# Designing a minibinder for a Nocardiopsis acetyltransferase

The starting design is a helical minibinder of 67 residues. It lays its first and third helices against a GNAT family N-acetyltransferase from Nocardiopsis and extends its C-terminal tail along one of the target's strands. All structures here are computed, and the effects on binding are estimates that no experiment has checked.

Target sequence: MFRMRKATAADIPAVADMIRARCSWLEDRGLPSLREDADDLAGQAEHGFMWLLCTDPGTSSTAEEIVGCTTVLDRGTSEGWTAEERADDALYLFSTVTHPEYRGLRPGTTISRWAVDQAARQERDWVRLSCFGPELARYYQDQGFESVREVPAVGGDLHLLARRPERLF

Starting binder sequence: SEEEKIEYYYSLALFLLDQARRKFGLSEEDFEKILKMIEDAAKSGNVQDLKAYADALIDILKMRNYQ

Backbone model:
Amino acid sequence: MFRMRKATAADIPAVADMIRARCSWLEDRGLPSLREDADDLAGQAEHGFMWLLCTDPGTSSTAEEIVGCTTVLDRGTSEGWTAEERADDALYLFSTVTHPEYRGLRPGTTISRWAVDQAARQERDWVRLSCFGPELARYYQDQGFESVREVPAVGGDLHLLARRPERLF
Amino acid sequence: SEEEKIEYYYSLALFLLDQARRKFGLSEEDFEKILKMIEDAAKSGNVQDLKAYADALIDILKMRNYQ
């Protein structure tokens, strides 16, 4: 059972451990890793904008484990989003990473569904994100995100995706 | 409320400044100068300046989803 909660600075070491586990998983498969960014990403736990997907121990004495993270802002980049779009009342997901040991439980889907529900509760107009690569874009499209456009960026084409909020829980 | 907006965008600008320092290695002098700009906007209740600082920092950082 998973739950979402805000990160604090105390979570930084555990978030970094989760991110390094993802890095090792990618490296074992010969895929590009985010290891150079791991400490910067974990540092996003400070200041209250990062959210963590965690195991829920309930009444157990077992420690919770961090299963994924995402950073949620109400502002998007000018890289791809128009000035008119950025004036919309939207939530933007950045820096989403999931723990590879929990892949079978679909932690990324849980995070995105949580964000869609949160945006509905906050009466926002959109949930938005951007990502590289058609496989990750298809992953979000399978979850009901629509492709808005693709724009050229350093590192390849950046896919812009958006979904209308919906109460899910 | 207007106070809650000031607090939110002040916190957002601080978060993004900290991320920029981590990523680009800002000198102590440059960090303190930008921090002062953010603090001054917060003290004067200038939400539009806080948003503008946040927007500039977001664009510099180019944060992505990694999955």
């Amino acid at each position: 059972m998973f739950r979402m909660r805000k990160a604090t600075a105390a979570d930084i070491p555990a978030v970094a451990d989760m991110i390094r586990a993802r890095c090792s998983w990618l490296e074992d498969r010969g895929l590009p890793s985010l290891r150079e960014d791991a400490d910067d990403l974990a540092g996003q736990a400070e200041h209250g904008f990062m959210w963590l997907l965690c195991t829920d121990p309930g009444t157990s004495s077992t420690a919770e484990e961090i299963v994924g993270c995402t950073t949620v802002l109400d502002r998007g980049t000018s890289e791809g989003w128009t000035a008119e779009e950025r004036a919309d009342d939207a939530l933007y997901l950045f820096s989403t990473v999931t723990h590879p040991e929990y892949r079978g439980l679909r932690p990324g889907t849980t995070i995105s569904r949580w964000a869609v529900d949160q945006a509905a509760r906050q009466e926002r107009d959109w949930v938005r994100l951007s990502c590289f690569g058609p496989e990750l874009a298809r992953y979000y499209q399978d979850q009901g995100f629509e492709s808005v456009r693709e724009v050229p960026a350093v590192g390849g084409d950046l896919h812009l995706l958006a979904r209308r909020p919906e109460r899910l829980f | 409320s207007e106070e809650e907006k000031i607090e939110y965008y002040y916190s957002l600008a601080l978060f993004l400044l900290d991320q920029a320092r981590r990523k680009f290695g800002l000198s102590e002098e440059d960090f303190e100068k930008i921090l002062k700009m953010i603090e001054d906007a917060a003290k004067s209740g200038n939400v539009q300046d806080l948003k503008a600082y946040a927007d500039a920092l977001i664009d510099i950082l180019k944060m992505r989803n990694y999955q």

On helix 1, the binder's Tyr8, Leu12 and Phe15 gather around the target's Phe49. Helix 3 runs beside the target loop that carries Arg75 and Ser78, and the tail hydrogen-bonds to the target's backbone around Ser95 and Thr96. Each variant is made from, and compared with, the best design so far, called the template. Mutations always refer to the binder.

## Around the target's Asp74–Glu79 loop

Y9H/R64H, which places histidines in helix 1 and the tail, is predicted to weaken binding. Tyr9 hydrogen-bonds to the target's Asp74, which the shorter His9 only grazes. His64 gives up the arginine's salt bridge to target Glu79, although it gains a hydrogen bond to target Ser130. Either mutation could be responsible, and the starting design remains the template.

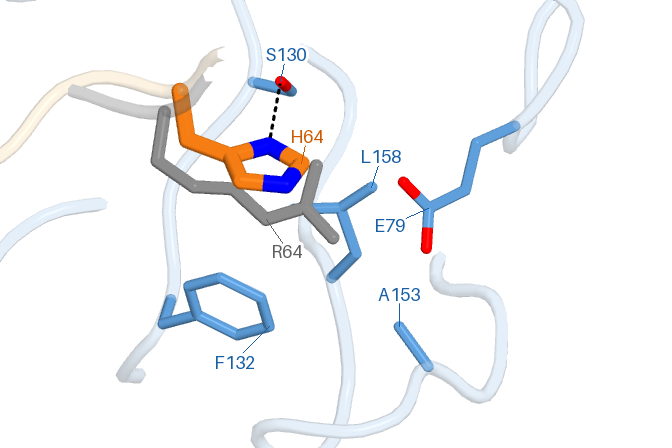
R64H beside Glu79, Ser130 and Phe132 of the target, with the old side chain in gray, the new one in orange and target residues in blue. Each close-up shows one of several predicted models, with close polar atoms joined by dashes; some don't hold up in repeat predictions, and the text doesn't count them.

With K51Y/D55N in helix 3, predicted affinity decreases sharply. In the template, Lys51 lies near the like-charged Arg75 of the target, while Asp55 forms a salt bridge with that arginine. The variant adopts a different pose, with both new side chains hydrogen-bonding to target Gln44. Neutral asparagine cannot supply the salt bridge, which may help hold the original arrangement.

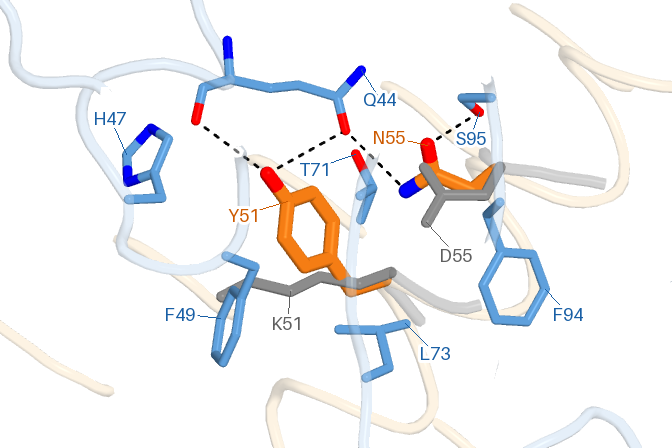
K51Y/D55N near the target's Gln44, Phe49 and Ser95, with the old binder superimposed on the new pose.

L12Y, in helix 1, is predicted to diminish binding greatly. Tyrosine keeps the leucine's contacts with the target's Phe49, Leu73 and Arg75 and adds a hydrogen bond to the Arg75 backbone. However, the binder's Lys51 and Ile58 both lose their packing against Arg75. The larger ring seems to disturb its neighbors at a cost the hydrogen bond does not repay.

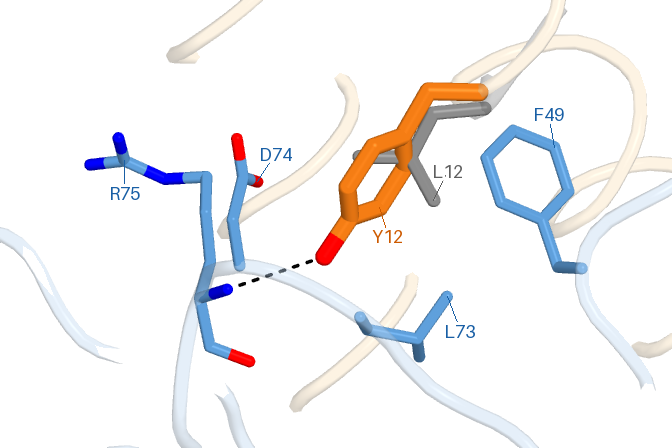
L12Y among the target's Phe49, Leu73 and Arg75.

A54R, in helix 3, leaves predicted affinity essentially unchanged. Alanine has no steady contact, whereas arginine reaches the target's Asp74 and forms a salt bridge. It also brings positive charge close to target Arg75, so attraction and repulsion may roughly cancel. The template keeps Ala54.

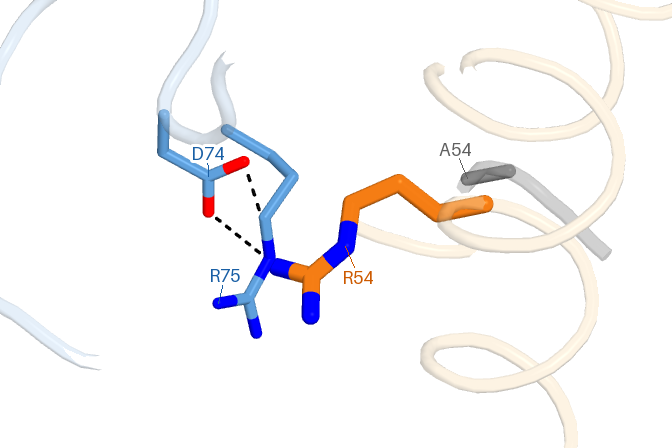
A54R next to Asp74 and Arg75 of the target.

## The tail and the helix leading into it

The tail variant N65L/Q67K comes out behind in the prediction. The binder's Asn65 hydrogen-bonds to the target backbone at Leu93, Ser95, Thr96 and Ser130. Leucine packs against target Thr96, Leu129 and Tyr140, but its side chain cannot form hydrogen bonds. Lys67 also loses the glutamine's backbone bond to target Thr96, so the setback may reflect looser anchoring at both positions.

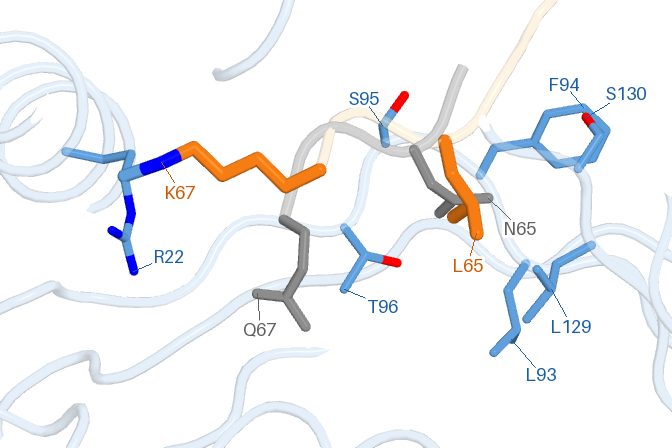
N65L/Q67K with the target's Arg22, Leu93, Ser95, Thr96 and Ser130.

R64P/Y66I, also in the tail, is predicted to strengthen binding and becomes the template. Pro64 retains only the contact with target Phe132, but the binder's Lys62 takes over the salt bridge to target Glu79. Ile66 keeps the tyrosine's backbone bond to target Thr96 and its packing on Leu34 and Val97, while losing touch with Leu41 and Ser95. Proline may help by stiffening the tail, though neither mutation can be credited separately.

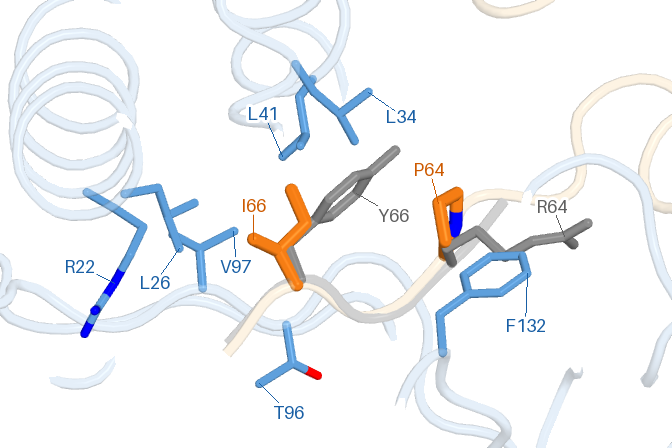
R64P/Y66I near the target's Leu34, Thr96, Val97 and Phe132.

V47A/I58L, in helix 3, outperforms the template in silico and is carried forward. Neither valine nor alanine at position 47 makes steady contact with the target. Leu58 preserves the isoleucine's packing on the target's Leu73, Arg75, Thr77 and Phe94 and also reaches Gly76, while the binder's Asp55 gains a salt bridge to target Arg86. A closer fit is plausible, but both new residues also favor helix formation, so either could contribute.

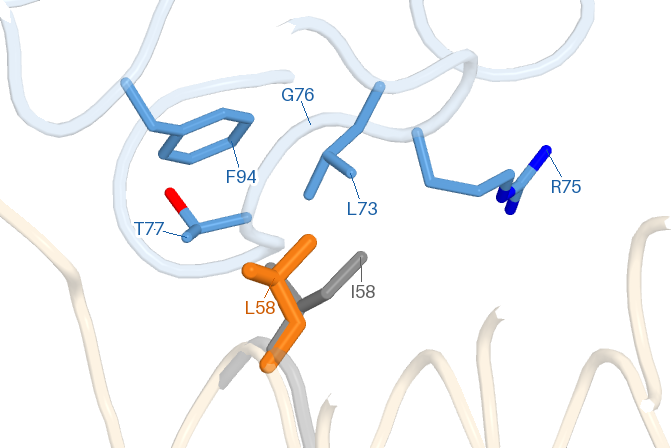
I58L against the target's Leu73, Arg75, Gly76, Thr77 and Phe94.

I66W, in the tail, is predicted to boost binding and joins the template. Tryptophan keeps the isoleucine's contacts and extends to the target's Ile19, Arg22, Cys23 and Leu41. Its broad indole ring appears to fill a largely hydrophobic pocket that isoleucine only partly occupies. The binder's Lys23 also gains a salt bridge to target Asp37.

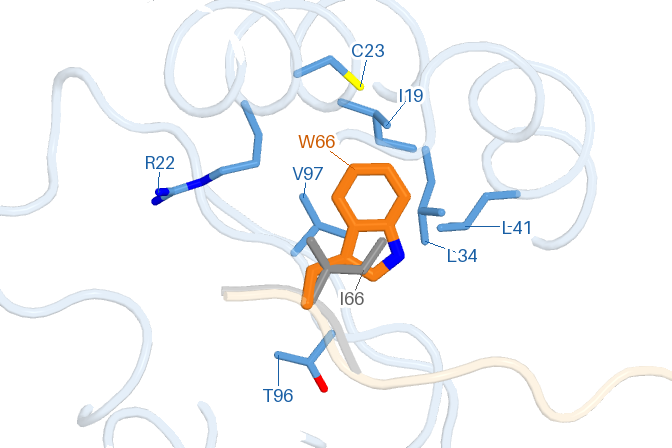
I66W among the target's Ile19, Arg22, Cys23, Leu34, Leu41 and Val97.

## Contacts with the target's strands and neighboring loops

L12G/N65Y, spanning helix 1 and the tail, underperforms badly in silico. No reliable pose emerges, so any explanation is tentative. Glycine removes the side chain that packs on the target's Phe49 and Leu73 and tends to destabilize helices. Tyrosine is probably too large to reproduce the asparagine's hydrogen bonds to the target backbone.

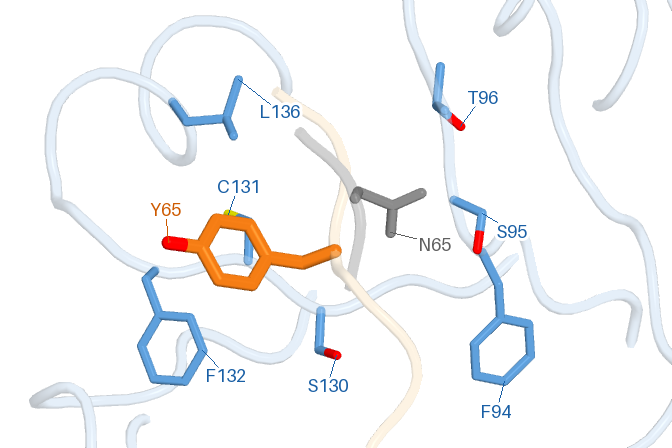
N65Y with the target's Phe94, Ser95, Thr96 and Ser130.

Predicted affinity decreases with L58V in helix 3. Valine still touches the target's Thr77 and Phe94 but falls short of Arg75 and Gly76. Because this mutation is made alone, it supports the inference that leucine's reach matters here, and Leu58 stays.

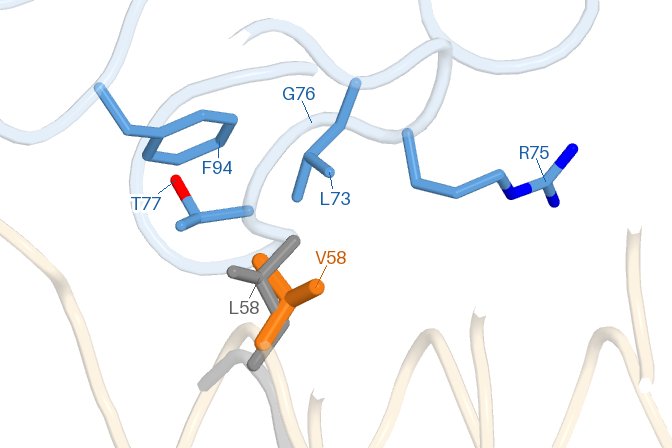
L58V beside the target's Arg75, Gly76, Thr77 and Phe94.

S11A/D59P, in helices 1 and 3, is predicted to weaken binding severely. Ala11 packs on the target's Phe49, which serine only brushes. Pro59 loses the aspartate's hydrogen bonds to the side chain and backbone of target Ser78, and the binder's salt bridges to target Glu79 and Arg86 disappear. Proline, which disrupts helices, is the likelier cause, although it is not tested alone.

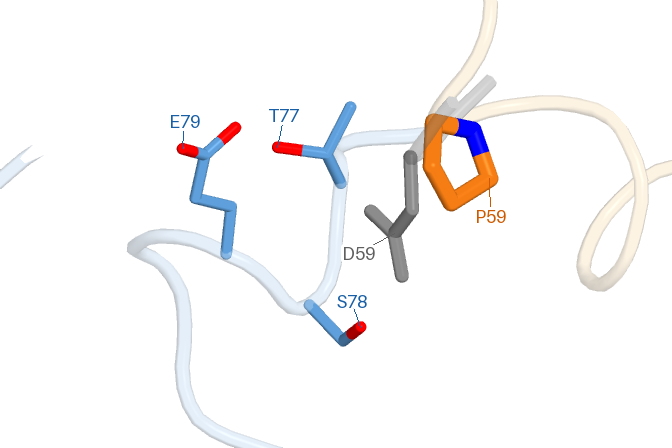
D59P next to the target's Thr77, Ser78 and Glu79.

M63K, near the start of the tail, comes out far behind in the prediction, and the complex cannot be modeled with confidence. In the template, methionine packs on the target's Phe94 and forms a backbone hydrogen bond with Ser95. Lysine is similarly long and flexible, but its charge may be costly to bury beside an aromatic ring.

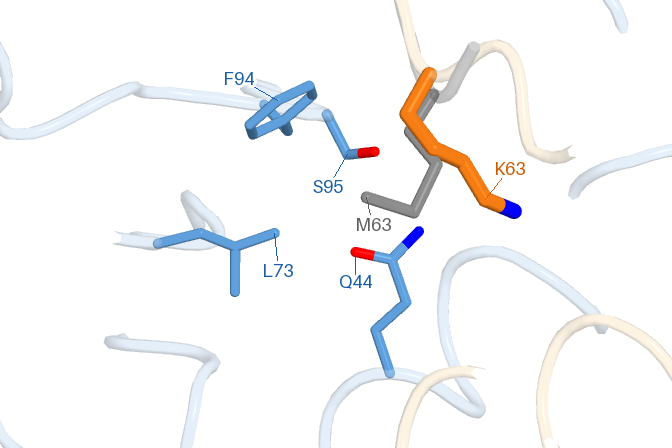
M63K near the target's Leu73, Phe94 and Ser95.

K51W/W66I, in helix 3 and the tail, is predicted to diminish binding substantially. Trp51 removes the like-charge pairing with target Arg75, but it also loses the lysine's packing there and finds no steady partner. Ile66 withdraws from the target's Ile19, Arg22, Cys23 and Leu41. Since this undoes the favorable I66W, the underfilled pocket probably explains part of the loss.

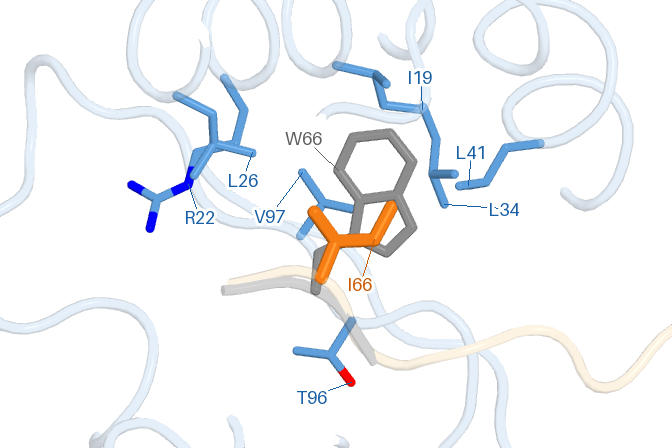
W66I with the target's Ile19, Arg22, Leu34 and Val97.

With F15T/D59S, in helices 1 and 3, predicted affinity falls steeply, and the binder's placement becomes uncertain. The template's Phe15 covers the target's Gln44, His47, Phe49 and Thr71, a surface that threonine is probably too small to span. Ser59 may likewise fail to replace the aspartate's hydrogen bonds to target Ser78. The two effects cannot be separated.

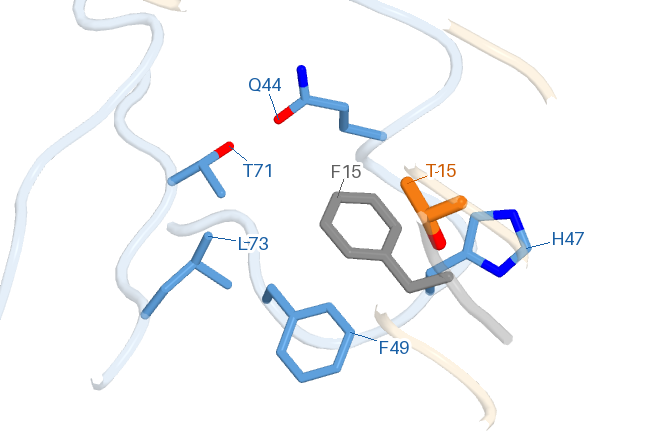
F15T near the target's Gln44, His47, Phe49 and Thr71.

L58F/Q67D, in helix 3 and at the C-terminus, underperforms by a wide margin in silico. Phe58 keeps the leucine's contacts and adds target Leu73, which the binder's Leu12 no longer touches. Position 67 makes only glancing contacts before and after. The ring may crowd its neighbors, or the added negative charge may be unwelcome, but the contacts do not settle the cause.

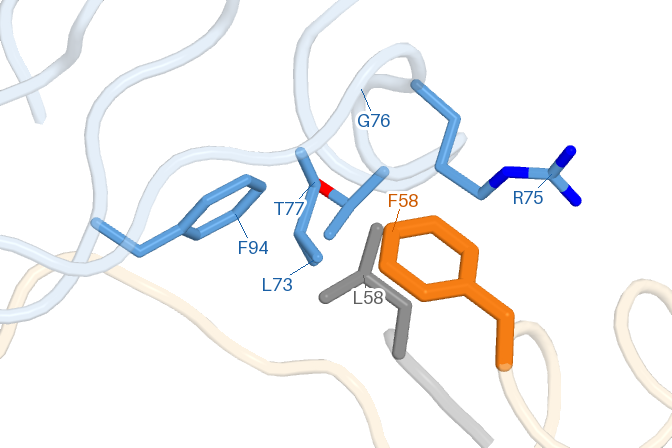
L58F against the target's Leu73, Arg75, Gly76, Thr77 and Phe94.

## The tail's anchoring residues and the helical faces

N65D/W66H, in the tail, is predicted to weaken binding greatly. Aspartate resembles asparagine in shape but lacks the amide's hydrogen-bond donor, and it loses the bonds to target Leu93 and Thr96. His66 leaves the tryptophan's pocket for the target's Thr96, Leu136 and Tyr140, hydrogen-bonding to the tyrosine. These new contacts seem a poor exchange for the original anchors.

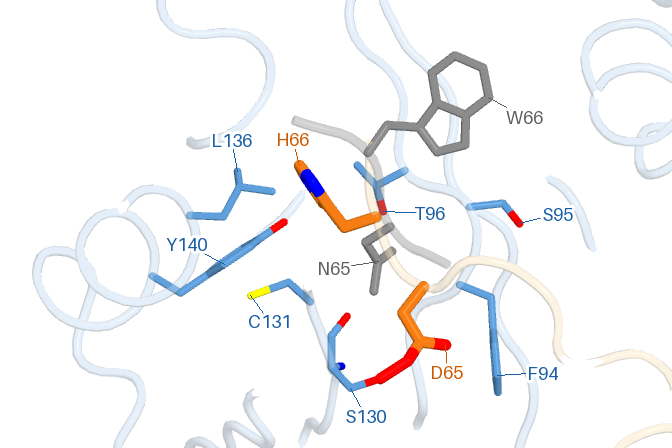
N65D/W66H with the target's Ser95, Thr96, Ser130, Leu136 and Tyr140.

The single tail mutation N65S also comes out far behind in the prediction. Serine bonds to target Ser130 and, through its backbone, to Ser95, but it loses the asparagine's contacts with Leu93, Phe94 and Thr96. Polarity alone is evidently not enough. The site appears to need an amide of the right length that can both donate and accept hydrogen bonds.

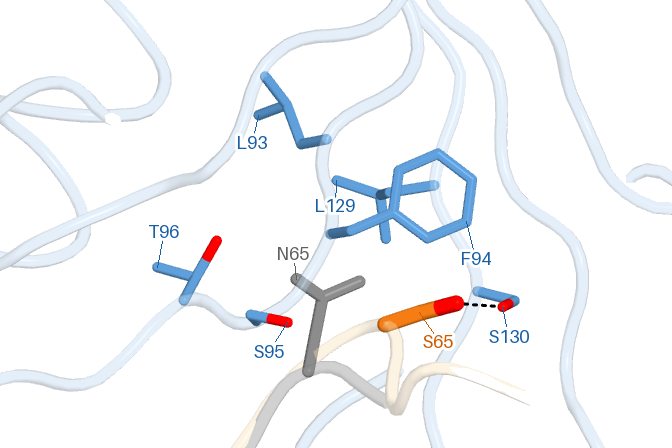
N65S beside the target's Leu93, Phe94, Ser95, Thr96 and Ser130.

S11N/D55K, in helices 1 and 3, is predicted to diminish binding sharply and yields no trustworthy pose. The template's Ser11 hardly contacts target Phe49, whereas Asp55 forms salt bridges with the target's Arg75 and Arg86. Lysine would turn that attraction into repulsion. This reading agrees with the variant containing D55N, although both include another mutation.

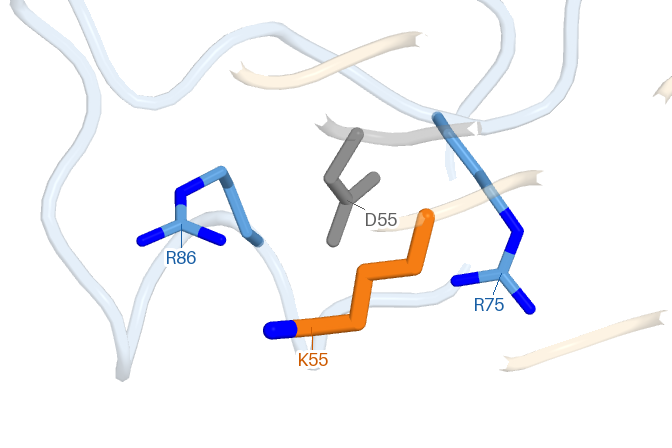
D55K with Arg75 and Arg86 of the target.

With L12F/W66Q, in helix 1 and the tail, predicted affinity decreases markedly. Phe12 trades target Phe49 for Arg75, and the binder's Lys51 loses its packing on that arginine, as it does with L12Y. Gln66 keeps the backbone bond to target Thr96 but packs only on Leu34 and Val97. Crowding at position 12 and a poorly filled pocket at position 66 may both contribute.

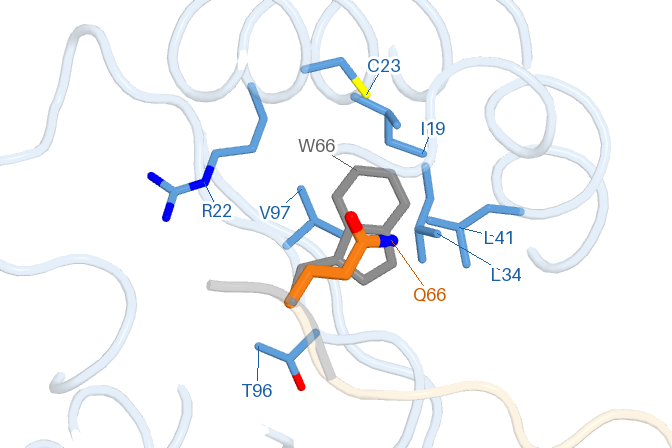
W66Q among the target's Ile19, Arg22, Cys23, Leu34, Leu41 and Val97.

## The complete interface

The best design carries V47A/I58L/R64P/Y66W. It is predicted to bind far more strongly than the starting design, and its interface is modeled with confidence.

Best binder sequence: SEEEKIEYYYSLALFLLDQARRKFGLSEEDFEKILKMIEDAAKSGNAQDLKAYADALLDILKMPNWQ

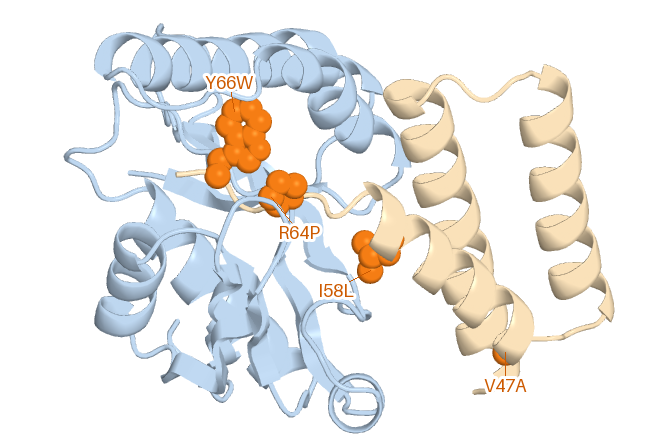
The whole complex, with the target in pale blue, the binder in pale orange and the side chains that differ from the start as orange spheres.

In the binder's tail, the predictions favor an uncharged, hydrophobic methionine at 63, asparagine at 65 to bond with the target's backbone, and tryptophan at 66 to fill the pocket around target Leu34, Leu41 and Val97. Proline suits position 64, at least in the combination tested.

On helix 3, they favor leucine at 58, which reaches the target's Arg75–Thr77 stretch and Phe94. The best design also keeps aspartate at 55, facing target Arg75 and Arg86, and at 59, facing target Ser78. On helix 1, leucine at 12 and phenylalanine at 15 cover the patch around target Phe49. The evidence for positions 15, 55 and 59 comes only from paired mutations.

The predictions argue against an aromatic ring at 12, a shorter side chain at 58, lysine at 63 and any of the tested replacements for Asn65. More tentatively, they discourage positive charge at 55, proline at 59 and residues smaller than tryptophan at 66. On this surface, a new hydrogen bond or salt bridge does not by itself improve predicted binding, and the favored side chains are those that fit their site without displacing their neighbors.